# Mutating an antibody Fv against an AMP-binding protein

The target was an AMP-binding protein from Enterobacterales: AQLVMAPPDAHRDPEALQQLFARYKVTTTHFVPSMLAAFVAALDHPAAIACCASLRNVFCSGAALPTDLSRSWETLTRVPLHNL

The starting Fv, with each chain numbered sequentially, was: VH: DVQLQESGPSLVKPSQTLSLTCSVTGDSVSIDGWSWIRKFPGNRLEYMGYVNGGGSTYYNPSLKSRISITRDTSKNQYYLDLNSVTTEDTATYYCANRLLYYWGQGTLVTVSA VL: DIVLTQSPATLSVTPGNSVSLSCRASQSVDIFLHWYQQKSHESPRLLIKYASQSMSGIPSRFSGSGSGTDFTLSINSVETEDFGMYFCQQSYSRPRTFGGGTKLEIK

The predicted pose of the binder on its target:
Amino acid sequence: AQLVMAPPDAHRDPEALQQLFARYKVTTTHFVPSMLAAFVAALDHPAAIACCASLRNVFCSGAALPTDLSRSWETLTRVPLHNL
Amino acid sequence: DVQLQESGPSLVKPSQTLSLTCSVTGDSVSIDGWSWIRKFPGNRLEYMGYVNGGGSTYYNPSLKSRISITRDTSKNQYYLDLNSVTTEDTATYYCANRLLYYWGQGTLVTVSA
Amino acid sequence: DIVLTQSPATLSVTPGNSVSLSCRASQSVDIFLHWYQQKSHESPRLLIKYASQSMSGIPSRFSGSGSGTDFTLSINSVETEDFGMYFCQQSYSRPRTFGGGTKLEIK
Repeated sequence: AQLVMAPPDAHRDPEALQQLFARYKVTTTHFVPSMLAAFVAALDHPAAIACCASLRNVFCSGAALPTDLSRSWETLTRVPLHNL
Repeated sequence: DVQLQESGPSLVKPSQTLSLTCSVTGDSVSIDGWSWIRKFPGNRLEYMGYVNGGGSTYYNPSLKSRISITRDTSKNQYYLDLNSVTTEDTATYYCANRLLYYWGQGTLVTVSA
Repeated sequence: DIVLTQSPATLSVTPGNSVSLSCRASQSVDIFLHWYQQKSHESPRLLIKYASQSMSGIPSRFSGSGSGTDFTLSINSVETEDFGMYFCQQSYSRPRTFGGGTKLEIK
């Protein structure tokens, strides 16, 4: 796995995360449910979705991962979402 | 549960700035993205723009730099400013999250001399 | 901008009958087409996302289909609480755009 050090607060800017994922070809990342929801909301055009092309495994930690959110994630990216 | 509520004047004169507030409860404006939408008489809906959790914005080009969307994370509010309004800006204004899952109740703003 | 054309503009129906509402996009929006209901004096409510995925809590009589440029919202056995406006909305290209709406009214 490749470790990429993001600037502080990058998690609150999903467009910045898109650019980091594309630039560094990130394969694995982690979200909490609220951040995943914000990130999914920003996958709202083809170029944004394409920034996720290198992802292989995405982990979500937290008790309440809404089914609706996980369904949207998998529809948009086709990347496995692992609830921890 | 996330709830959104619009507030601001219901009557604005032409050439003035229309300023609205959206108060958000049940979520933080610093995390998701937050939108403004308006519905004109005759049921035409227009997406106006958003501000994201990091403060970045997107504006519909149709509004030609008349629009500003800002936020105040300490008050958990975000705002619409629409400059130089005309009677054609009369509409019901809604705030909503970026995915448009959660909408405010809407506030009618009339632009009239 | 992608133009969404909804037809018919008005649909008069007797409760218990089934209807289909059409949304046609000026260019492909893939599956990025969403359906909203707006009843009198209420805010829009998301019914169907990504062409065919029902939101939690939406009655099963609502269903969506289509991809690309042609989309349909179907309502089986219309109930009195279903009357109101229906809008389609695309999220494929910026700016997001809405259709002109279909008014569902009692016959």

All structures and changes in binding came from prediction, not measurement.

(1) The first variant changed R to Q at VL position 94, where the arginine had formed a salt bridge with target D44. In predicted binding, this made the Fv inferior to the parent sequence. The glutamine could not be placed reliably, but a neutral amide may have suited this acidic patch less well.

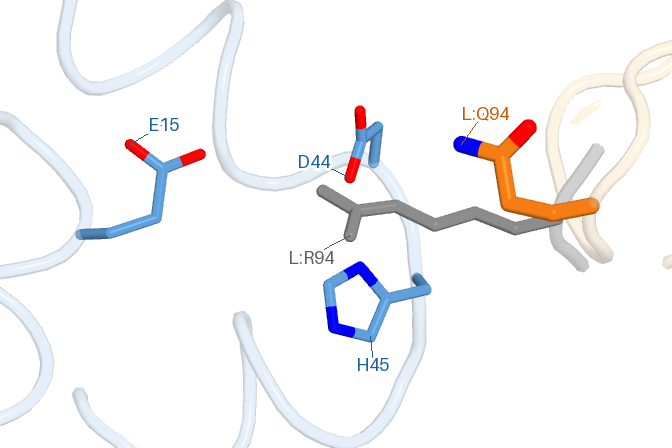
R to Q at VL position 94, with the old side chain gray, the new one orange and target E15, D44 and H45 blue. Here and below, any dashes link polar atoms that lie close in one sampled model; some don't hold up in repeat predictions, and the text doesn't count them.

(2) This variant combined Y to K at VH position 50 with Q to G at VL position 53. The tyrosine had hydrogen-bonded to target E15, while the glutamine had rested against target R71 and hydrogen-bonded to T75. Relative to the parent sequence, predicted binding deteriorated sharply. No dependable pose emerged, and either mutation could have been responsible.

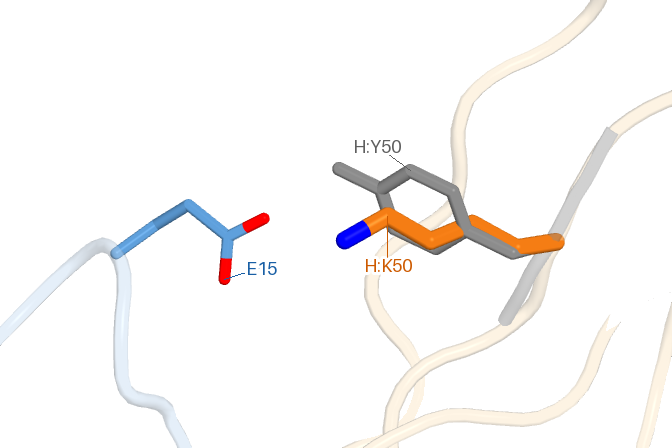
Y to K at VH position 50 near target E15, with the variant overlaid on the earlier pose.

(3) Next came L to N at VH position 99, a CDR-H3 residue that lay against target A41. The variant was predicted to bind better and became the parent sequence. The asparagine still met A41, VL F32 gained target D44 and H45, and VL Q53 hydrogen-bonded to target S72. Other contacts disappeared, including the salt bridge from VL R94 to target D44, so the benefit may have come from a broader readjustment.

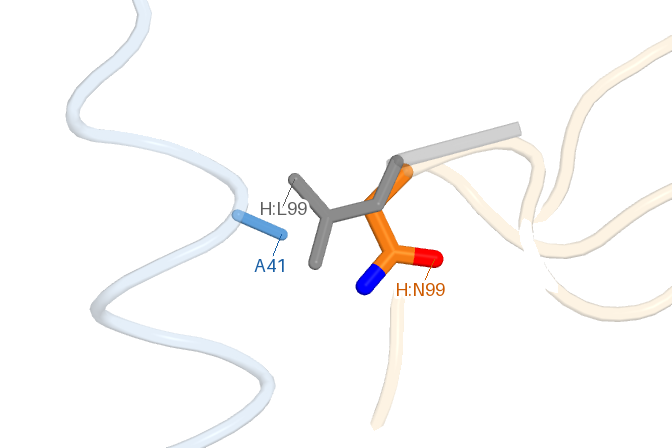
L to N at VH position 99, beside target A41.

(4) R to L at VH position 98 was paired with Q to D at VL position 53. The arginine had formed salt bridges with target E15 and D44 and touched A42; the glutamine had contacted target R71 and S72. When both mutations entered the parent sequence, computed binding declined steeply. The pose was uncertain. Removing a positive charge between two carboxylates was plausibly costly, though that change was not tested alone.

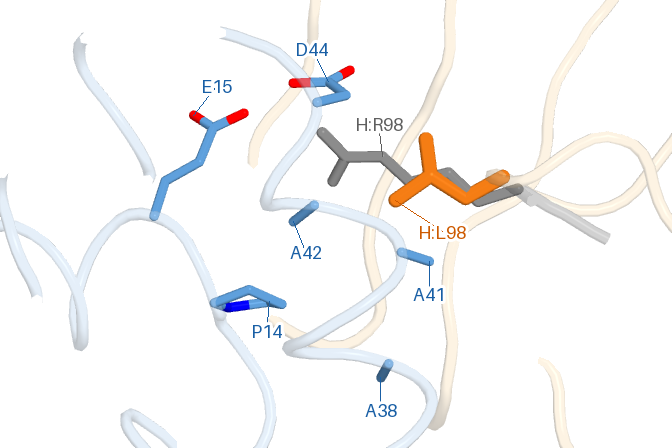
R to L at VH position 98, among target E15, A41, A42 and D44.

(5) This variant changed S to P at VH position 56 and Y to R at VL position 50. The serine had grazed target D13, and the tyrosine had leaned on target L76. As a result of the pair, predicted affinity decreased greatly. Without a trustworthy pose the cause stayed open: proline may have strained CDR-H2, or arginine may have been a poor partner for leucine.

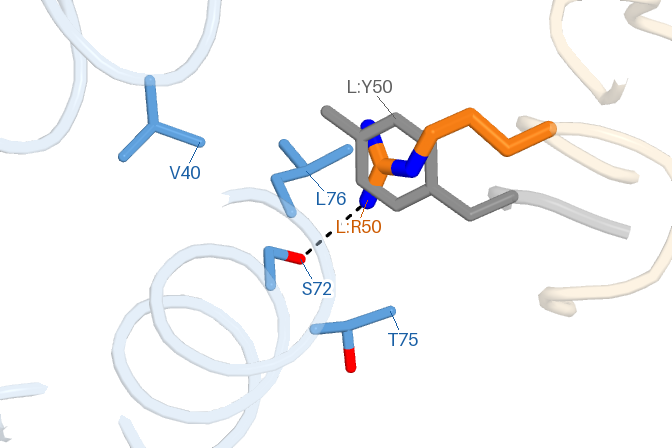
Y to R at VL position 50, with target V40, S72, T75 and L76.

(6) Y to D at VH position 58 accompanied Q to E at VL position 53. The tyrosine had made no lasting target contact, while the glutamine had touched target R71 and hydrogen-bonded to S72. Swapping in both acids was predicted to leave a weaker binder. VH D58 stayed unengaged, and VL E53 only skimmed target R71, S72 and T75. Losing the amide's hydrogen-bond donor, or adding negative charge opposite an acidic surface, may have hurt.

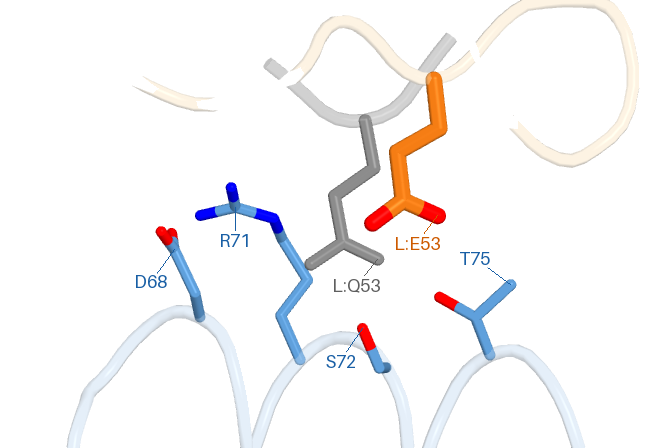
Q to E at VL position 53, with target D68, R71, S72 and T75.

(7) The next mutations were I to T at VL position 31 and S to N at VL position 93. The isoleucine had brushed target T75, and the serine had lacked a consistent partner. In modelled binding, the variant was superior to the parent sequence and replaced it. VL T31 remained peripheral, but VL N93 reached target P46 and VL Y50 gained target T75. This packing may have outweighed contacts lost by VL F32 and Q53.

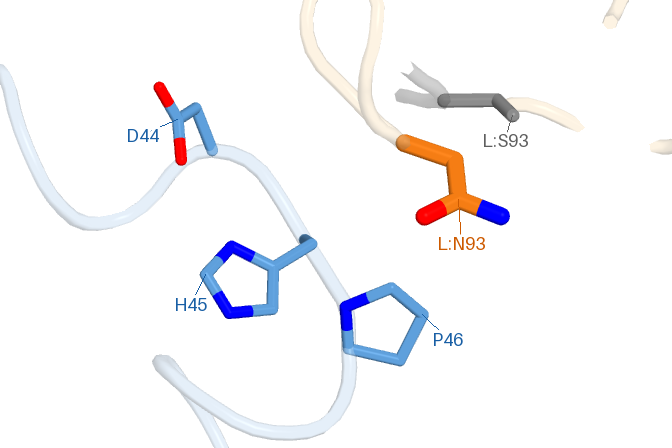
S to N at VL position 93, beside target D44, H45 and P46.

(8) This variant changed R to K at VL position 94. By then the arginine formed a salt bridge with target E15, lay against D44 and H45, and hydrogen-bonded to H45. Relative to the parent sequence, predicted binding deteriorated. Lysine kept the charge but scarcely reached E15, suggesting that arginine's length and broad hydrogen-bonding group mattered too.

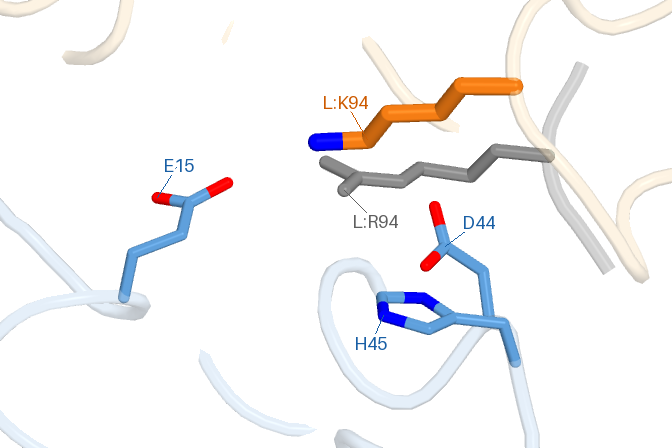
R to K at VL position 94, with target E15, D44 and H45.

(9) N to S at VH position 52 came with S to V at VL position 91. The asparagine had touched target P14 and hydrogen-bonded to E15; the serine had only skirted target L43, D44 and H45. Versus the parent sequence, the variant was predicted to bind far worse. Both new residues made just glancing contact, and VH S30 lost a hydrogen bond to target R12. Serine was perhaps too short to hold E15, though the valine may also have contributed.

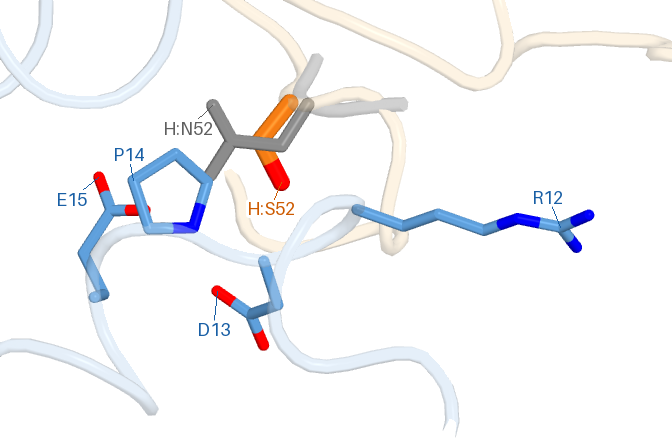
N to S at VH position 52, with target R12, D13, P14 and E15.

(10) This variant combined S to D at VH position 56 with R to Y at VL position 94. The serine had hydrogen-bonded to target D13, and the arginine had engaged target E15, D44 and H45. With both introduced, computed binding declined. The pose shifted, VH D56 sat near the like-charged D13, and VL Y94 hardly met H45. VH R98 also lost its salt bridge to target D44. Repulsion and lost charge pairing probably both counted.

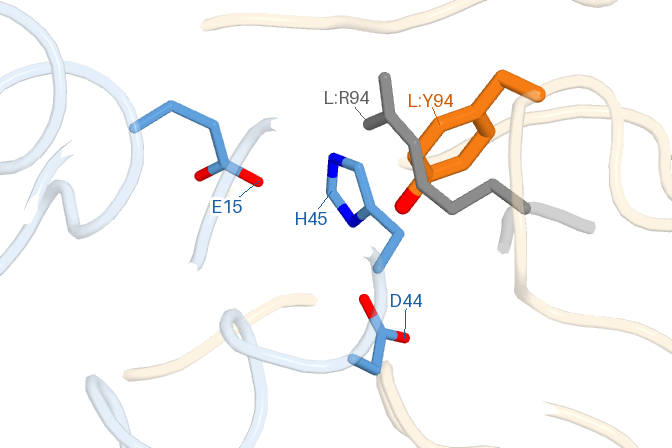
R to Y at VL position 94, near target E15, D44 and H45.

(11) Y to F at VL position 50 removed the hydroxyl from a ring that had rested on target S72, T75 and L76. As a result, predicted affinity decreased greatly. Of those partners, phenylalanine kept only L76, and neighbouring VL K49 lost its hydrogen bond to the target D68 backbone. The hydroxyl may have helped seat this region, although it had shown no hydrogen bond to the target.

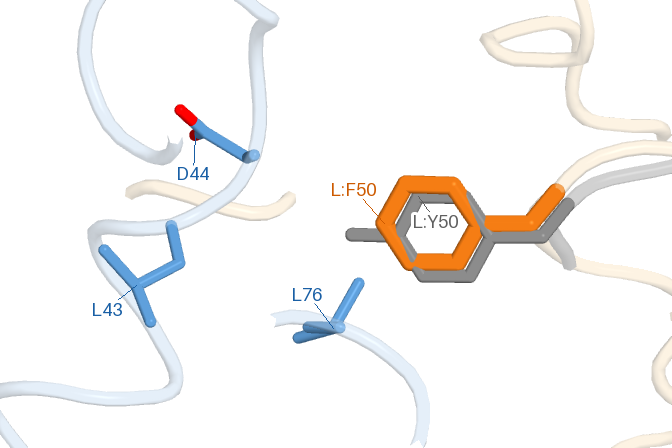
Y to F at VL position 50 with target L43, D44 and L76, the earlier binder overlaid on the new pose.

(12) T to I at VL position 31 was joined by R to Y at VL position 94. The threonine had grazed target T75, while the arginine had held target E15, D44 and H45. Swapping in the pair was expected to leave a weaker binder. The isoleucine also grazed T75, and the tyrosine touched and hydrogen-bonded to D44. That perhaps failed to replace the salt bridge to E15, though the mutations were not separated.

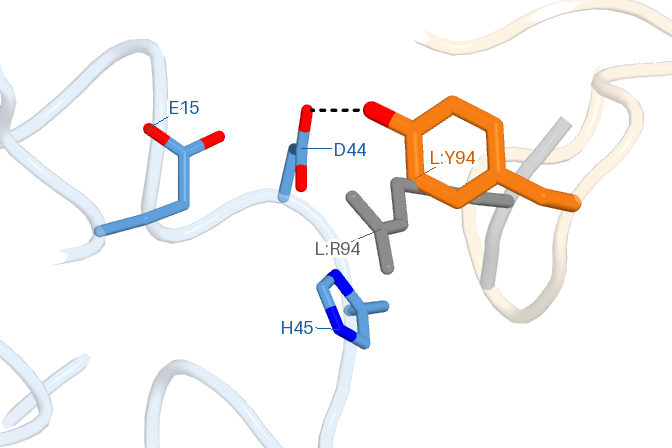
R to Y at VL position 94, shown with target E15, D44 and H45.

(13) This variant changed S to I at VL position 91, which had lightly touched target L43, D44 and H45. In predicted binding, it was inferior to the parent sequence. Isoleucine made only faint contact with D44 and H45, while VH I31 and N52 gained interactions. The contacts did not explain the decline.

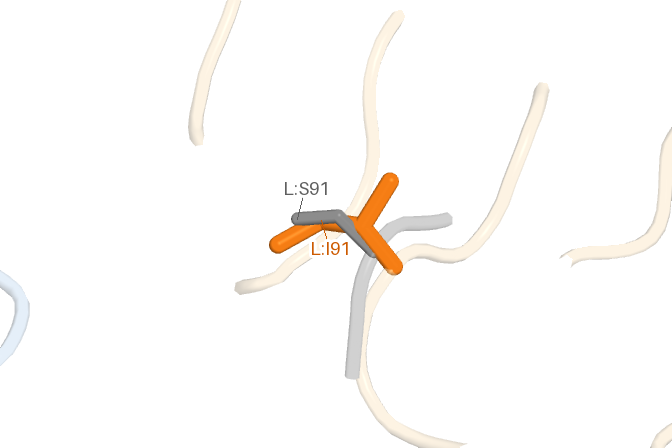
S to I at VL position 91, with no target residue near enough to show.

(14) Next was S to P at VH position 30, where both backbone and side chain had hydrogen-bonded to target R12. Relative to the parent sequence, modelled binding deteriorated severely. Proline made no lasting contact, and VL K49 and Y50 also lost interactions. With no hydroxyl, no backbone NH and little flexibility, it probably could not preserve the grip on R12.

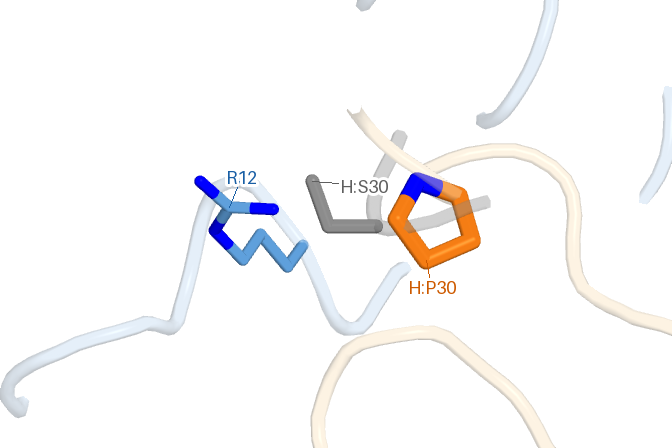
S to P at VH position 30, near target R12.

(15) F to H at VL position 32 was paired with S to Y at VL position 54. The phenylalanine had packed against target I49 and L76, and the serine had brushed target D68. The variant was predicted to bind better and became the parent sequence. Histidine kept L76 alone, the tyrosine found no stable target partner, and VL Y92 lost target P46. These contacts left the gain unexplained, and neither mutation could be credited alone.

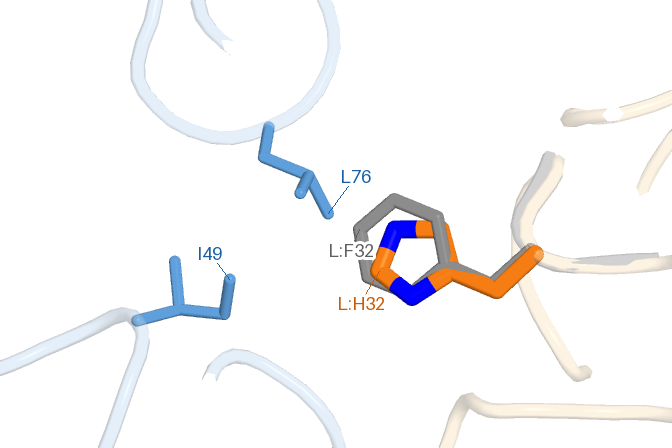
F to H at VL position 32, with target I49 and L76.

(16) This variant changed S to Q at VH position 30 and Y to G at VL position 50. The serine had hydrogen-bonded to target R12, and the tyrosine had covered target S72, T75 and L76. When both were introduced, predicted binding declined sharply. Glutamine merely rested against R12, glycine made no steady contact, and VL K49 lost its hydrogen bonds to target D68 and S72. Both regions had probably loosened.

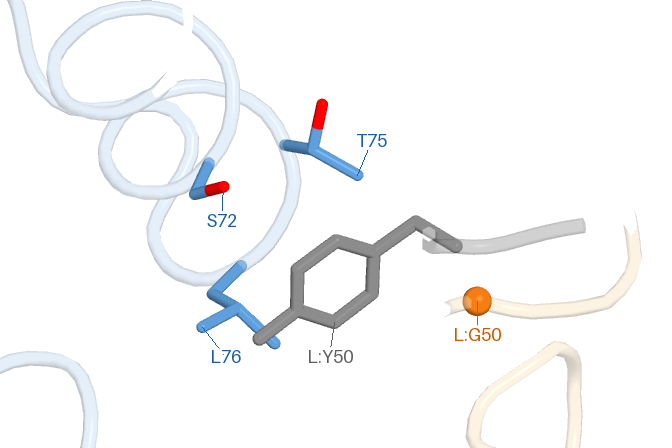
Y to G at VL position 50, with target S72, T75 and L76.

Variant 15 was the best overall, with far better predicted binding than the start. It carried L to N at VH position 99 and, in VL, I to T at position 31, F to H at position 32, S to Y at position 54 and S to N at position 93.

Its sequence was: VH: DVQLQESGPSLVKPSQTLSLTCSVTGDSVSIDGWSWIRKFPGNRLEYMGYVNGGGSTYYNPSLKSRISITRDTSKNQYYLDLNSVTTEDTATYYCANRNLYYWGQGTLVTVSA VL: DIVLTQSPATLSVTPGNSVSLSCRASQSVDTHLHWYQQKSHESPRLLIKYASQYMSGIPSRFSGSGSGTDFTLSINSVETEDFGMYFCQQSYNRPRTFGGGTKLEIK

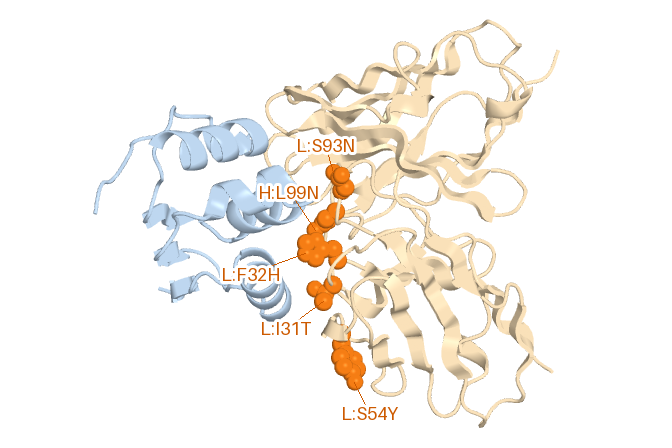
The final complex, with the target pale blue, the binder pale orange and side chains that differ from the start as orange spheres.

Against this target, the predictions favored arginines facing E15 and D44, supplied by VH R98, VL R94 and VL R96. Even lysine fell short at VL position 94. Along target R12 to E15, they favored hydrogen bonds from uncharged VH S30, Y50, N52 and S56, plus the backbones of VH G53 and G54. Across target D68 to L76, they favored tyrosine at VL position 50, flanked by the hydrogen-bond donors VL K49 and Q53. Asparagine was preferred to leucine at VH position 99, while the retained VL mutations were supported only as pairs.

The predictions argued against proline at VH position 30, a branched hydrophobic residue in place of VL S91, and any loss of the VL Y50 hydroxyl. Variants that added acids at VH position 56 or VL position 53 also fared worse, though always alongside another mutation.